# Reshaping a minibinder against the G10 protein

The starting design is a 71-residue helical minibinder that rests two of its helices against the G10 protein from Chlamydomonadales. Every structure and every effect on binding described here is a computer prediction, with nothing measured.

Target sequence: MSLRRKLKGKKPPEGWELIEEVIEDFEQQLKEAVNEEHEGKRKTELTWKIHRLHWEKNRFIYDLMYQRKVMSRELFEWLVREKVADGSLIAKWRKPGYEILCSMLAIQKGNHNFGTTSHCRVPLRARAKQQRITPDVQTGCISCASGDGK

Starting design: DEEEEEEDEEEDAILIRFMRLMLEIMRFFKSGKFHHHHHHHYRKLYRVVLRRAARSRSPAVKRLKRRLQAA

Folding the sequences together gives this model.
Amino acid sequence: MSLRRKLKGKKPPEGWELIEEVIEDFEQQLKEAVNEEHEGKRKTELTWKIHRLHWEKNRFIYDLMYQRKVMSRELFEWLVREKVADGSLIAKWRKPGYEILCSMLAIQKGNHNFGTTSHCRVPLRARAKQQRITPDVQTGCISCASGDGK
Amino acid sequence: DEEEEEEDEEEDAILIRFMRLMLEIMRFFKSGKFHHHHHHHYRKLYRVVLRRAARSRSPAVKRLKRRLQAA
Repeated sequence: MSLRRKLKGKKPPEGWELIEEVIEDFEQQLKEAVNEEHEGKRKTELTWKIHRLHWEKNRFIYDLMYQRKVMSRELFEWLVREKVADGSLIAKWRKPGYEILCSMLAIQKGNHNFGTTSHCRVPLRARAKQQRITPDVQTGCISCASGDGK
Repeated sequence: DEEEEEEDEEEDAILIRFMRLMLEIMRFFKSGKFHHHHHHHYRKLYRVVLRRAARSRSPAVKRLKRRLQAA
């Protein structure tokens, strides 16, 4: 279902028309990536692409709202209510230590044995010298710890 | 005129905020200091903002539009 069909008949807050085309591009790329994954293409690469696109879409919204401060509170809250924006992830970006968090999956205990967090949460400078720098299996993230510069 | 600018900003306040952001970003593009990983999304945002600005009769929007196109 396209974003336009999902939002049909709803009156968006002022400002939506300025960001609509960018958001629709993200949604279309996500739709295409999901369809390719279901068609049995290279699943790991497509899964990583889906996570990257999700992060980039939400980072664009976060940047306009909290860094550039050009987005109204009304529009931001509407995007969260309509599930266009990931409110949980964006909220984490506002917390110390999580400013560039790659995914909520990286900090969910249910996704890791014994309640550990994903390896990408370990700052690059704190990793052991012999430790491999490898992408997270689920997200493709190498590092999203504070100070690692994303 | 300060009074006219305030009236124009009230009519297109959100658009004006976005246009000022575009001017700030364009200066960084020219200086080579814009390192935002979303720069291609900001380019698309810029095109939309200019298109919306073309429909406005606001003198403040028209002045900002001229500055953006000259940049």

The binder's third helix, from H37 to R52, lies across two target helices. It meets a nonpolar patch formed by the target's L18, V22, F26, F60 and L64, bordered by the acidic E21, D25 and D63. The binder's second helix sits alongside, with I14, R17, F18 and L21 facing the target around its E14, L18 and V70. Each mutant is compared with the working design, the best one so far.

1. What does L21->K do in the binder's second helix? Predicted affinity decreases. Lysine touches the target's R68 and V70 just as leucine does, and the binder's I25 picks up R68, but its F18 loses the target's L64. A positive charge probably sits poorly between an arginine and a nonpolar valine, so leucine stays.

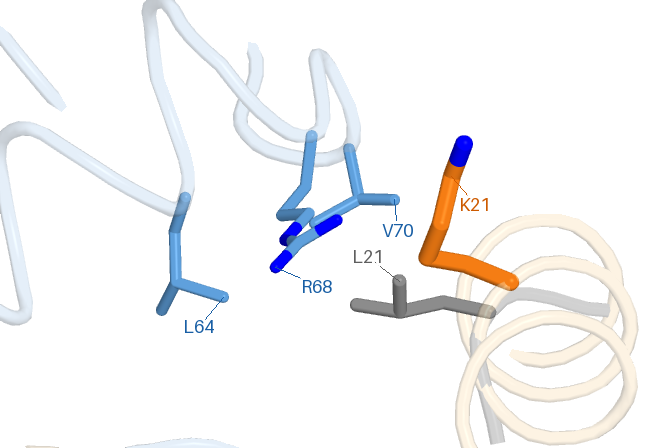
L21->K near the target's L64, R68 and V70, with the old side chain gray, the new one orange and target residues blue. The close-ups each come from a single predicted structure, whose polar contacts are dashed; the text follows the consensus of the predictions, so the two can differ.

2. How does H41->P fare in the third helix? It is predicted to be advantageous and enters the working design. Proline keeps histidine's contacts with the target's F26 and F60 but gives up V22. Elsewhere, the binder's R17 gains a hydrogen bond to the target's V70 backbone, while its H38 leaves the target's R59 and its K44 loses a salt bridge to D25. Proline often disrupts helices, but here its compact, nonpolar ring may suit the two phenylalanines.

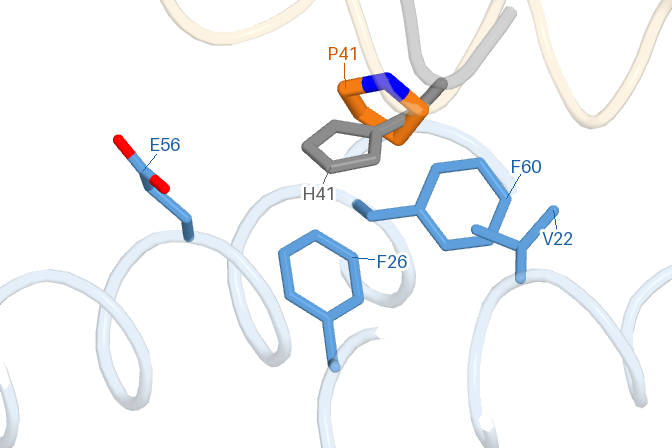
H41->P with the target's V22, F26, E56 and F60.

3. Can the second helix take F18->R? This mutant is predicted to bind far worse. Phenylalanine nestles among the target's nonpolar L18, I19 and V70, whereas with arginine the binder has no reliable placement at all. The likely cause is the cost of burying a charge among those side chains.

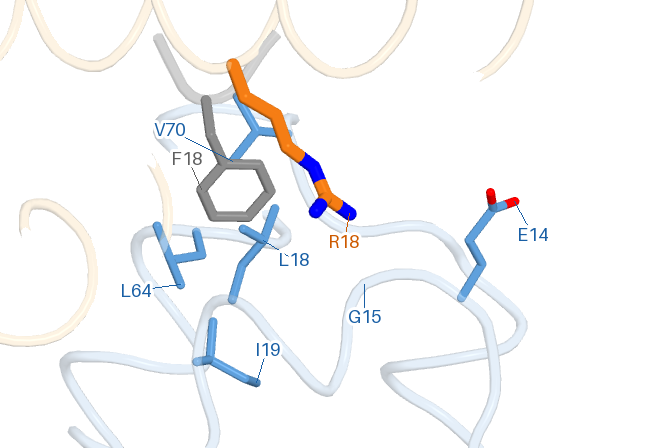
F18->R, laid onto the earlier design's pose, with the target's E14, G15, L18, I19, L64 and V70.

4. What about R52->V, in the third helix? The replacement is predicted to be tolerated, without a gain. Arginine lies against the target's E17 and L18 and forms a salt bridge with E17. Valine keeps only L18, and the binder's I14 slips off the target's G15. The bridge seems to be worth little, though arginine remains in the working design.

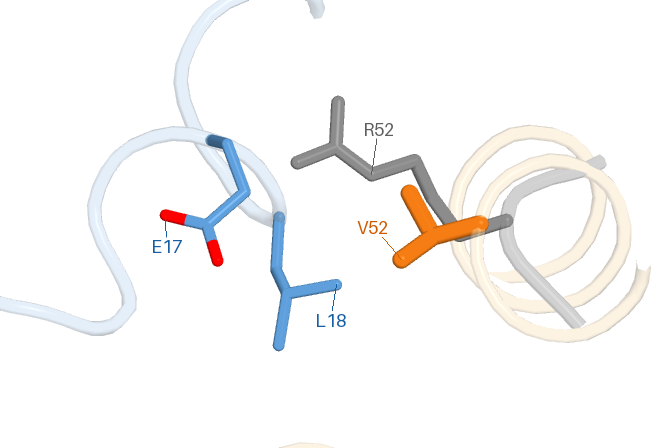
R52->V beside the target's E17 and L18.

5. Does H38->L, also in the third helix, make a difference? Computed binding goes up, and the working design now carries both L38 and P41. Histidine only grazes the target's D63, while leucine settles against R59, F60 and D63. The binder's K44 also gains a salt bridge to the target's E21. A nonpolar side chain plausibly does a better job of covering F60 and the hydrocarbon stem of R59.

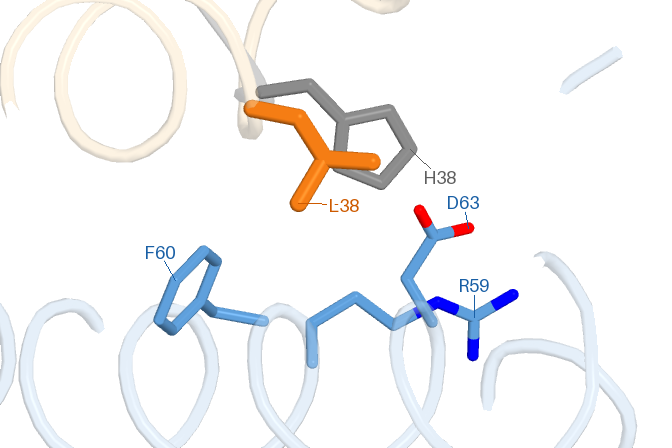
H38->L with the target's R59, F60 and D63.

6. What happens next door with H37->Y? Predicted affinity holds steady, so histidine stays. Histidine touches the target's W55, and the larger tyrosine reaches E56, R59 and K150 as well. However, the binder's L38 loses its hold on the target's R59 and F60, so one position's gain may be cancelled by its neighbor's loss.

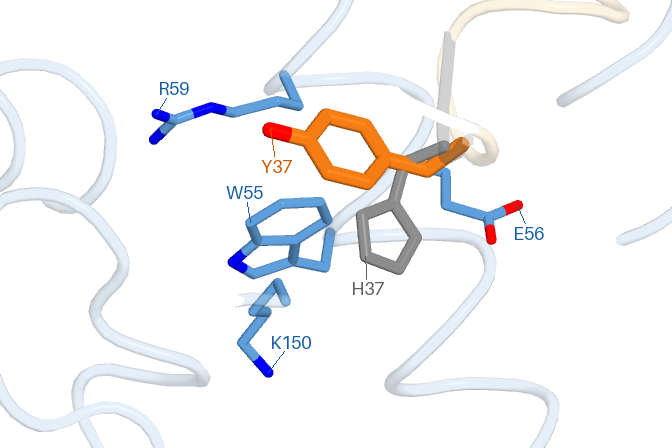
H37->Y among the target's W55, E56, R59 and K150.

7. What if R52->E reverses a charge on the third helix? Computed binding is essentially unchanged. Glutamate retains the target's L18 but loses the packing and salt bridge with E17, and the binder's K44 drops its bridge to the target's E21. Arginine is kept, but charge appears to matter little here.

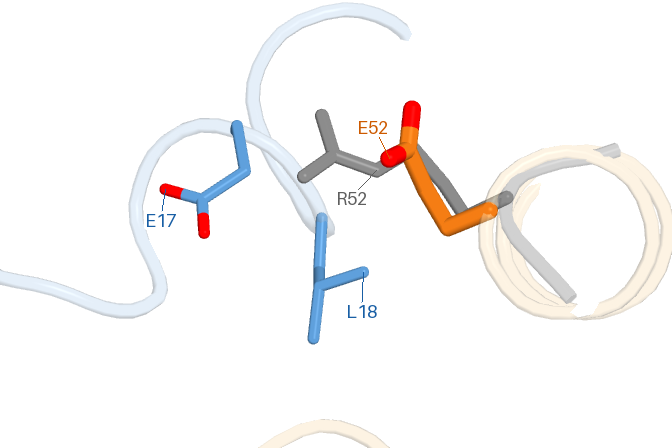
R52->E beside the target's E17 and L18.

8. How does the third helix respond to L45->F? The replacement is computed to be strongly unfavorable. Leucine rests on the target's F60, and phenylalanine adds V22. The binder's L15 also reaches the target's L18, and its R52 hydrogen-bonds to the E17 backbone. Yet the binder's F18 loses the target's I19, its L38 loses F60, and its K44 loses the E21 salt bridge. The ring is probably too bulky and pushes the surrounding interface out of place.

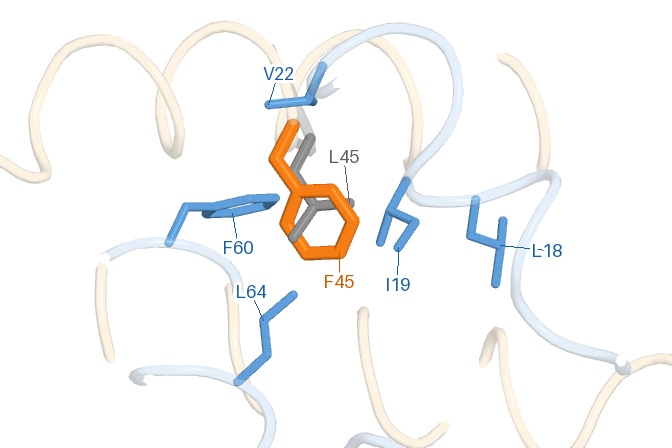
L45->F with the target's L18, I19, V22, F60 and L64.

9. And V48->T, a turn further along? This mutant is predicted to bind about equally well and is not carried forward. Valine touches the target's L18 and E21. The similarly shaped threonine keeps L18 and hydrogen-bonds to E21, but the binder's K44 loses its packing and salt bridge with that glutamate. It looks like a swap of one polar partner for another.

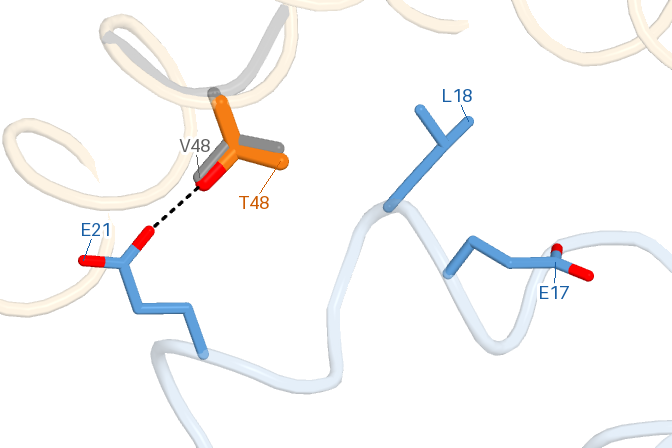
V48->T near the target's E17, L18 and E21.

10. What comes of I14->V in the second helix? Predicted affinity hardly moves, and isoleucine stays. Isoleucine lies against E14 and G15 in a target loop, while valine, a carbon shorter, reaches only E14. The contact with G15 seems dispensable.

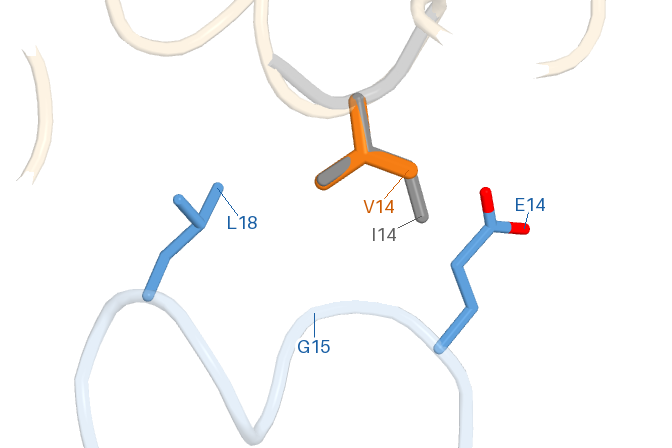
I14->V with the target's E14, G15 and L18.

11. How does L45->Y play out in the third helix? Computed binding goes down sharply. Where leucine sits against the target's F60, tyrosine leaves the binder without a dependable pose. Together with the phenylalanine mutant, this suggests too little room for an aromatic ring, and burying a hydroxyl may add to the cost.

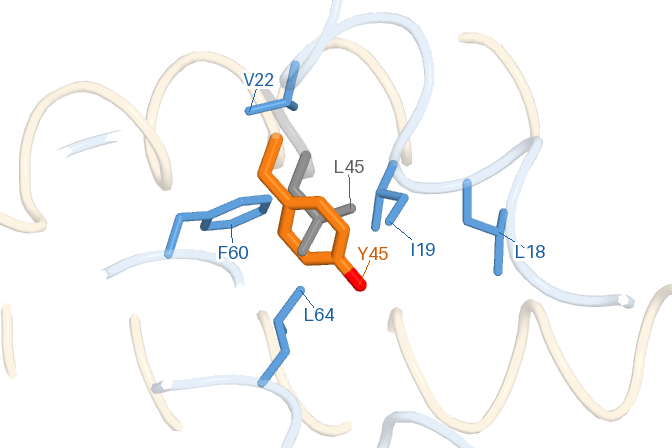
L45->Y with the target's L18, I19, V22, F60 and L64.

12. Does Q69->L, in the binder's fourth helix, have an effect? It is computed to be neutral and is not adopted. Neither glutamine nor leucine makes lasting contact with the target, so the added nonpolar surface presumably has nothing to bind.

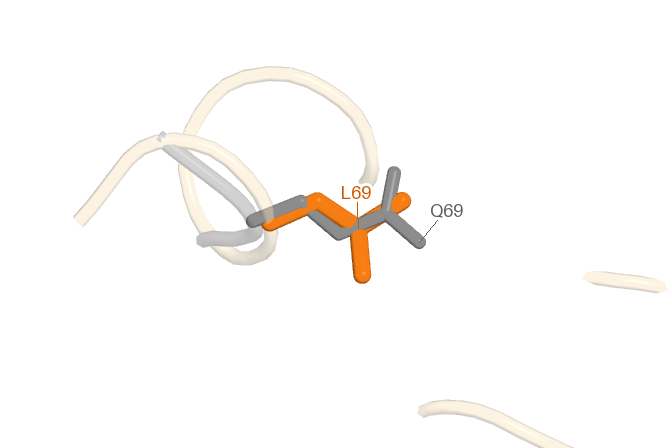
Q69->L, with no target residue close enough to be drawn.

13. Back in the second helix, what does L21->V do? It is predicted to be tolerated, with no advantage over leucine, which stays. Valine still meets the target's R68 and V70, and the binder's I25 gains R68. Lysine touches the same residues yet is predicted to bind worse, which suggests that nonpolar character matters more here than length.

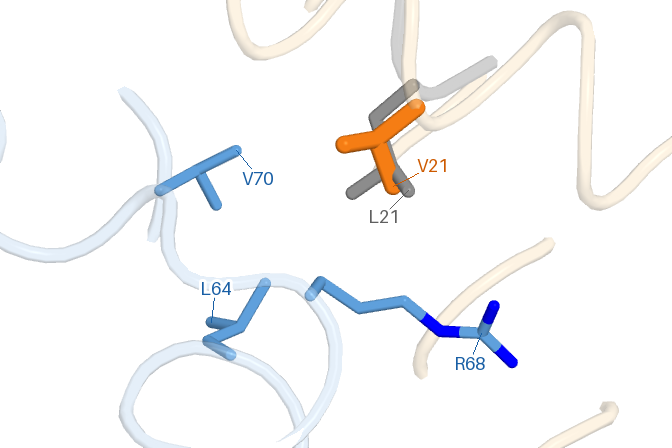
L21->V near the target's L64, R68 and V70.

14. Does K44->R change anything in the third helix? Computed binding stays level, and lysine is retained. Both side chains lie along the target's E21, V22 and D25. Lysine forms a salt bridge with E21, and arginine's broader tip bridges to D25 too. The extra pairing brings no evident benefit, perhaps because water competes for these charges.

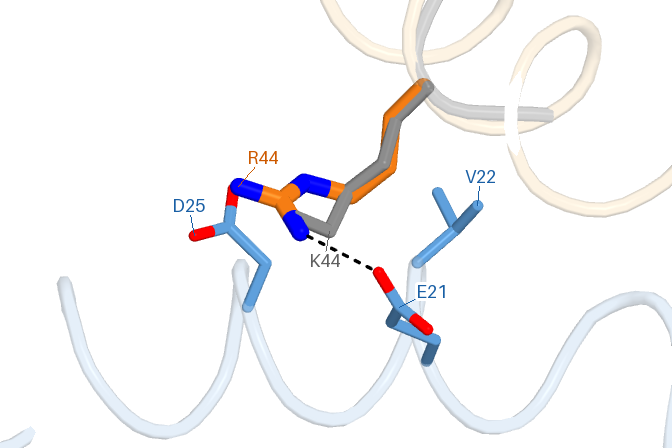
K44->R with the target's E21, V22 and D25.

15. How does I14->L compare, in the second helix? The mutant is predicted to bind much as before and is set aside. Leucine keeps the target's E14 and trades G15 for L18. The binder's R17 leaves the target's V70 and hydrogen-bonds to the K69 backbone instead. Position 14 appears indifferent to the exact shape of its aliphatic side chain.

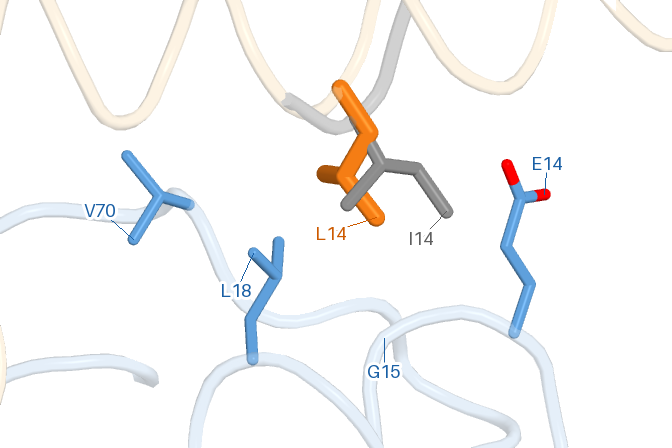
I14->L with the target's E14, G15, L18 and V70.

16. What follows from R52->H in the third helix? Predicted affinity is about the same, so arginine remains. Histidine preserves the contacts with the target's E17 and L18, but not the salt bridge. Valine, glutamate and histidine all forgo that bridge at no clear predicted cost, and all still touch L18.

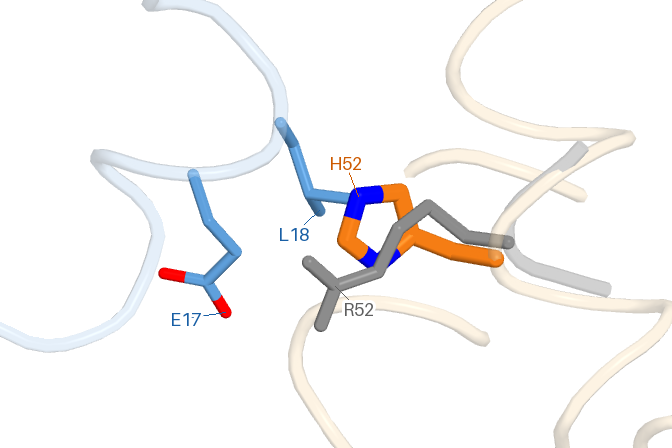
R52->H beside the target's E17 and L18.

17. What is the effect of Y42->W in the same helix? It is predicted to be damaging. Tryptophan covers the target's F60, D63 and L64, as tyrosine does, but loses the hydrogen bond to D63. The binder's L38 comes away from the target's F60 and D63, and its K44 loses the E21 bridge, although its E24 gains one with the target's R68. The missing hydroxyl and the extra bulk may both contribute.

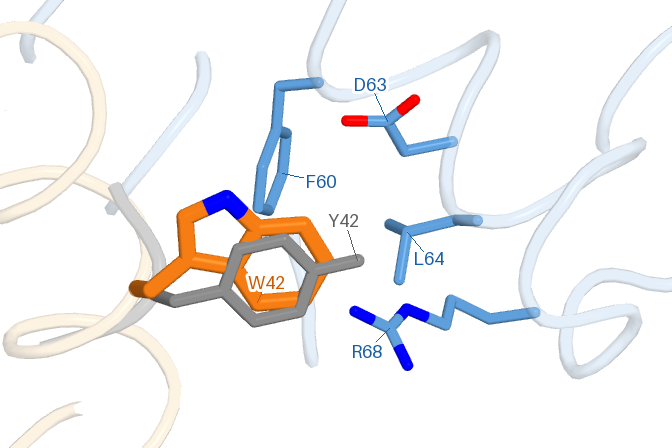
Y42->W with the target's F60, D63, L64 and R68.

18. What happens with P41->T, one residue earlier? The mutant is predicted to bind worse. Threonine touches the target's F26 and F60 just as proline does, and the binder's K44 switches its salt bridge from the target's E21 to D25. These contacts do not explain the drop. Threonine, like histidine, is more polar and less rigid than proline, and either property could matter.

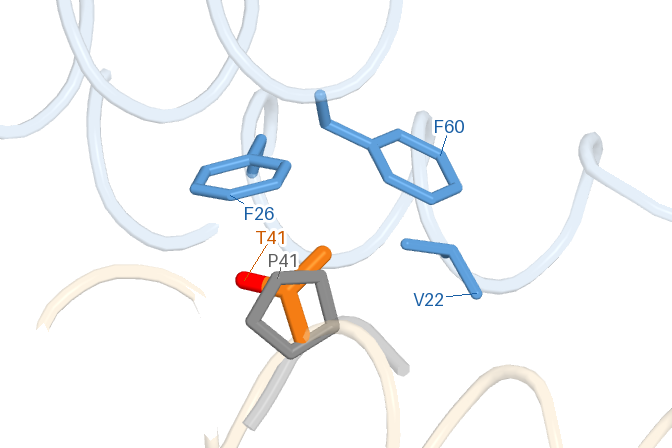
P41->T near the target's V22, F26 and F60.

19. Where does F18->Y lead, in the second helix? It is predicted to be tolerated but no improvement, so phenylalanine stays. Tyrosine holds on to the target's L18 and V70 while losing I19, and the binder's K44 loses its bridge to the target's E21. Keeping an uncharged aromatic ring seems to be enough here, even with a hydroxyl attached.

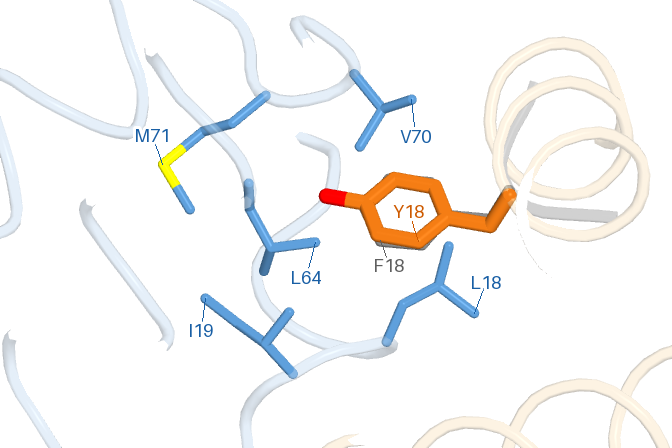
F18->Y with the target's L18, I19, L64, V70 and M71.

The best design overall carries H38->L and H41->P. It is predicted to bind far better than the starting design, and its interface is modelled with confidence.

Final design: DEEEEEEDEEEDAILIRFMRLMLEIMRFFKSGKFHHHLHHPYRKLYRVVLRRAARSRSPAVKRLKRRLQAA

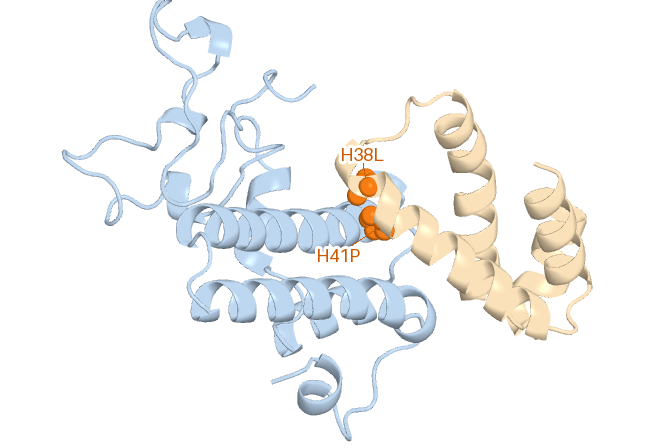
The final complex, with the target pale blue, the binder pale orange and the side chains that differ from the start as orange spheres.

What does this target want from a binder? The predictions favor a snug, mostly nonpolar cover over the target's F60, supplied by the binder's L38, P41, Y42 and L45. That means leucine rather than histidine at 38, proline against the target's F26 at 41, tyrosine with its hydrogen bond to the target's D63 at 42, and leucine at 45. On the second helix, they favor an uncharged aromatic ring at 18, facing the target's L18 and V70, and an aliphatic side chain at 21.

The binder's positions 14, 37, 44, 48 and 52 accept the alternatives tried, and adding contacts or salt bridges there brings no predicted gain. Above all, the predictions argue against an aromatic ring at binder position 45 or an arginine at 18, and to a lesser degree against lysine at 21, threonine at 41 and tryptophan at 42.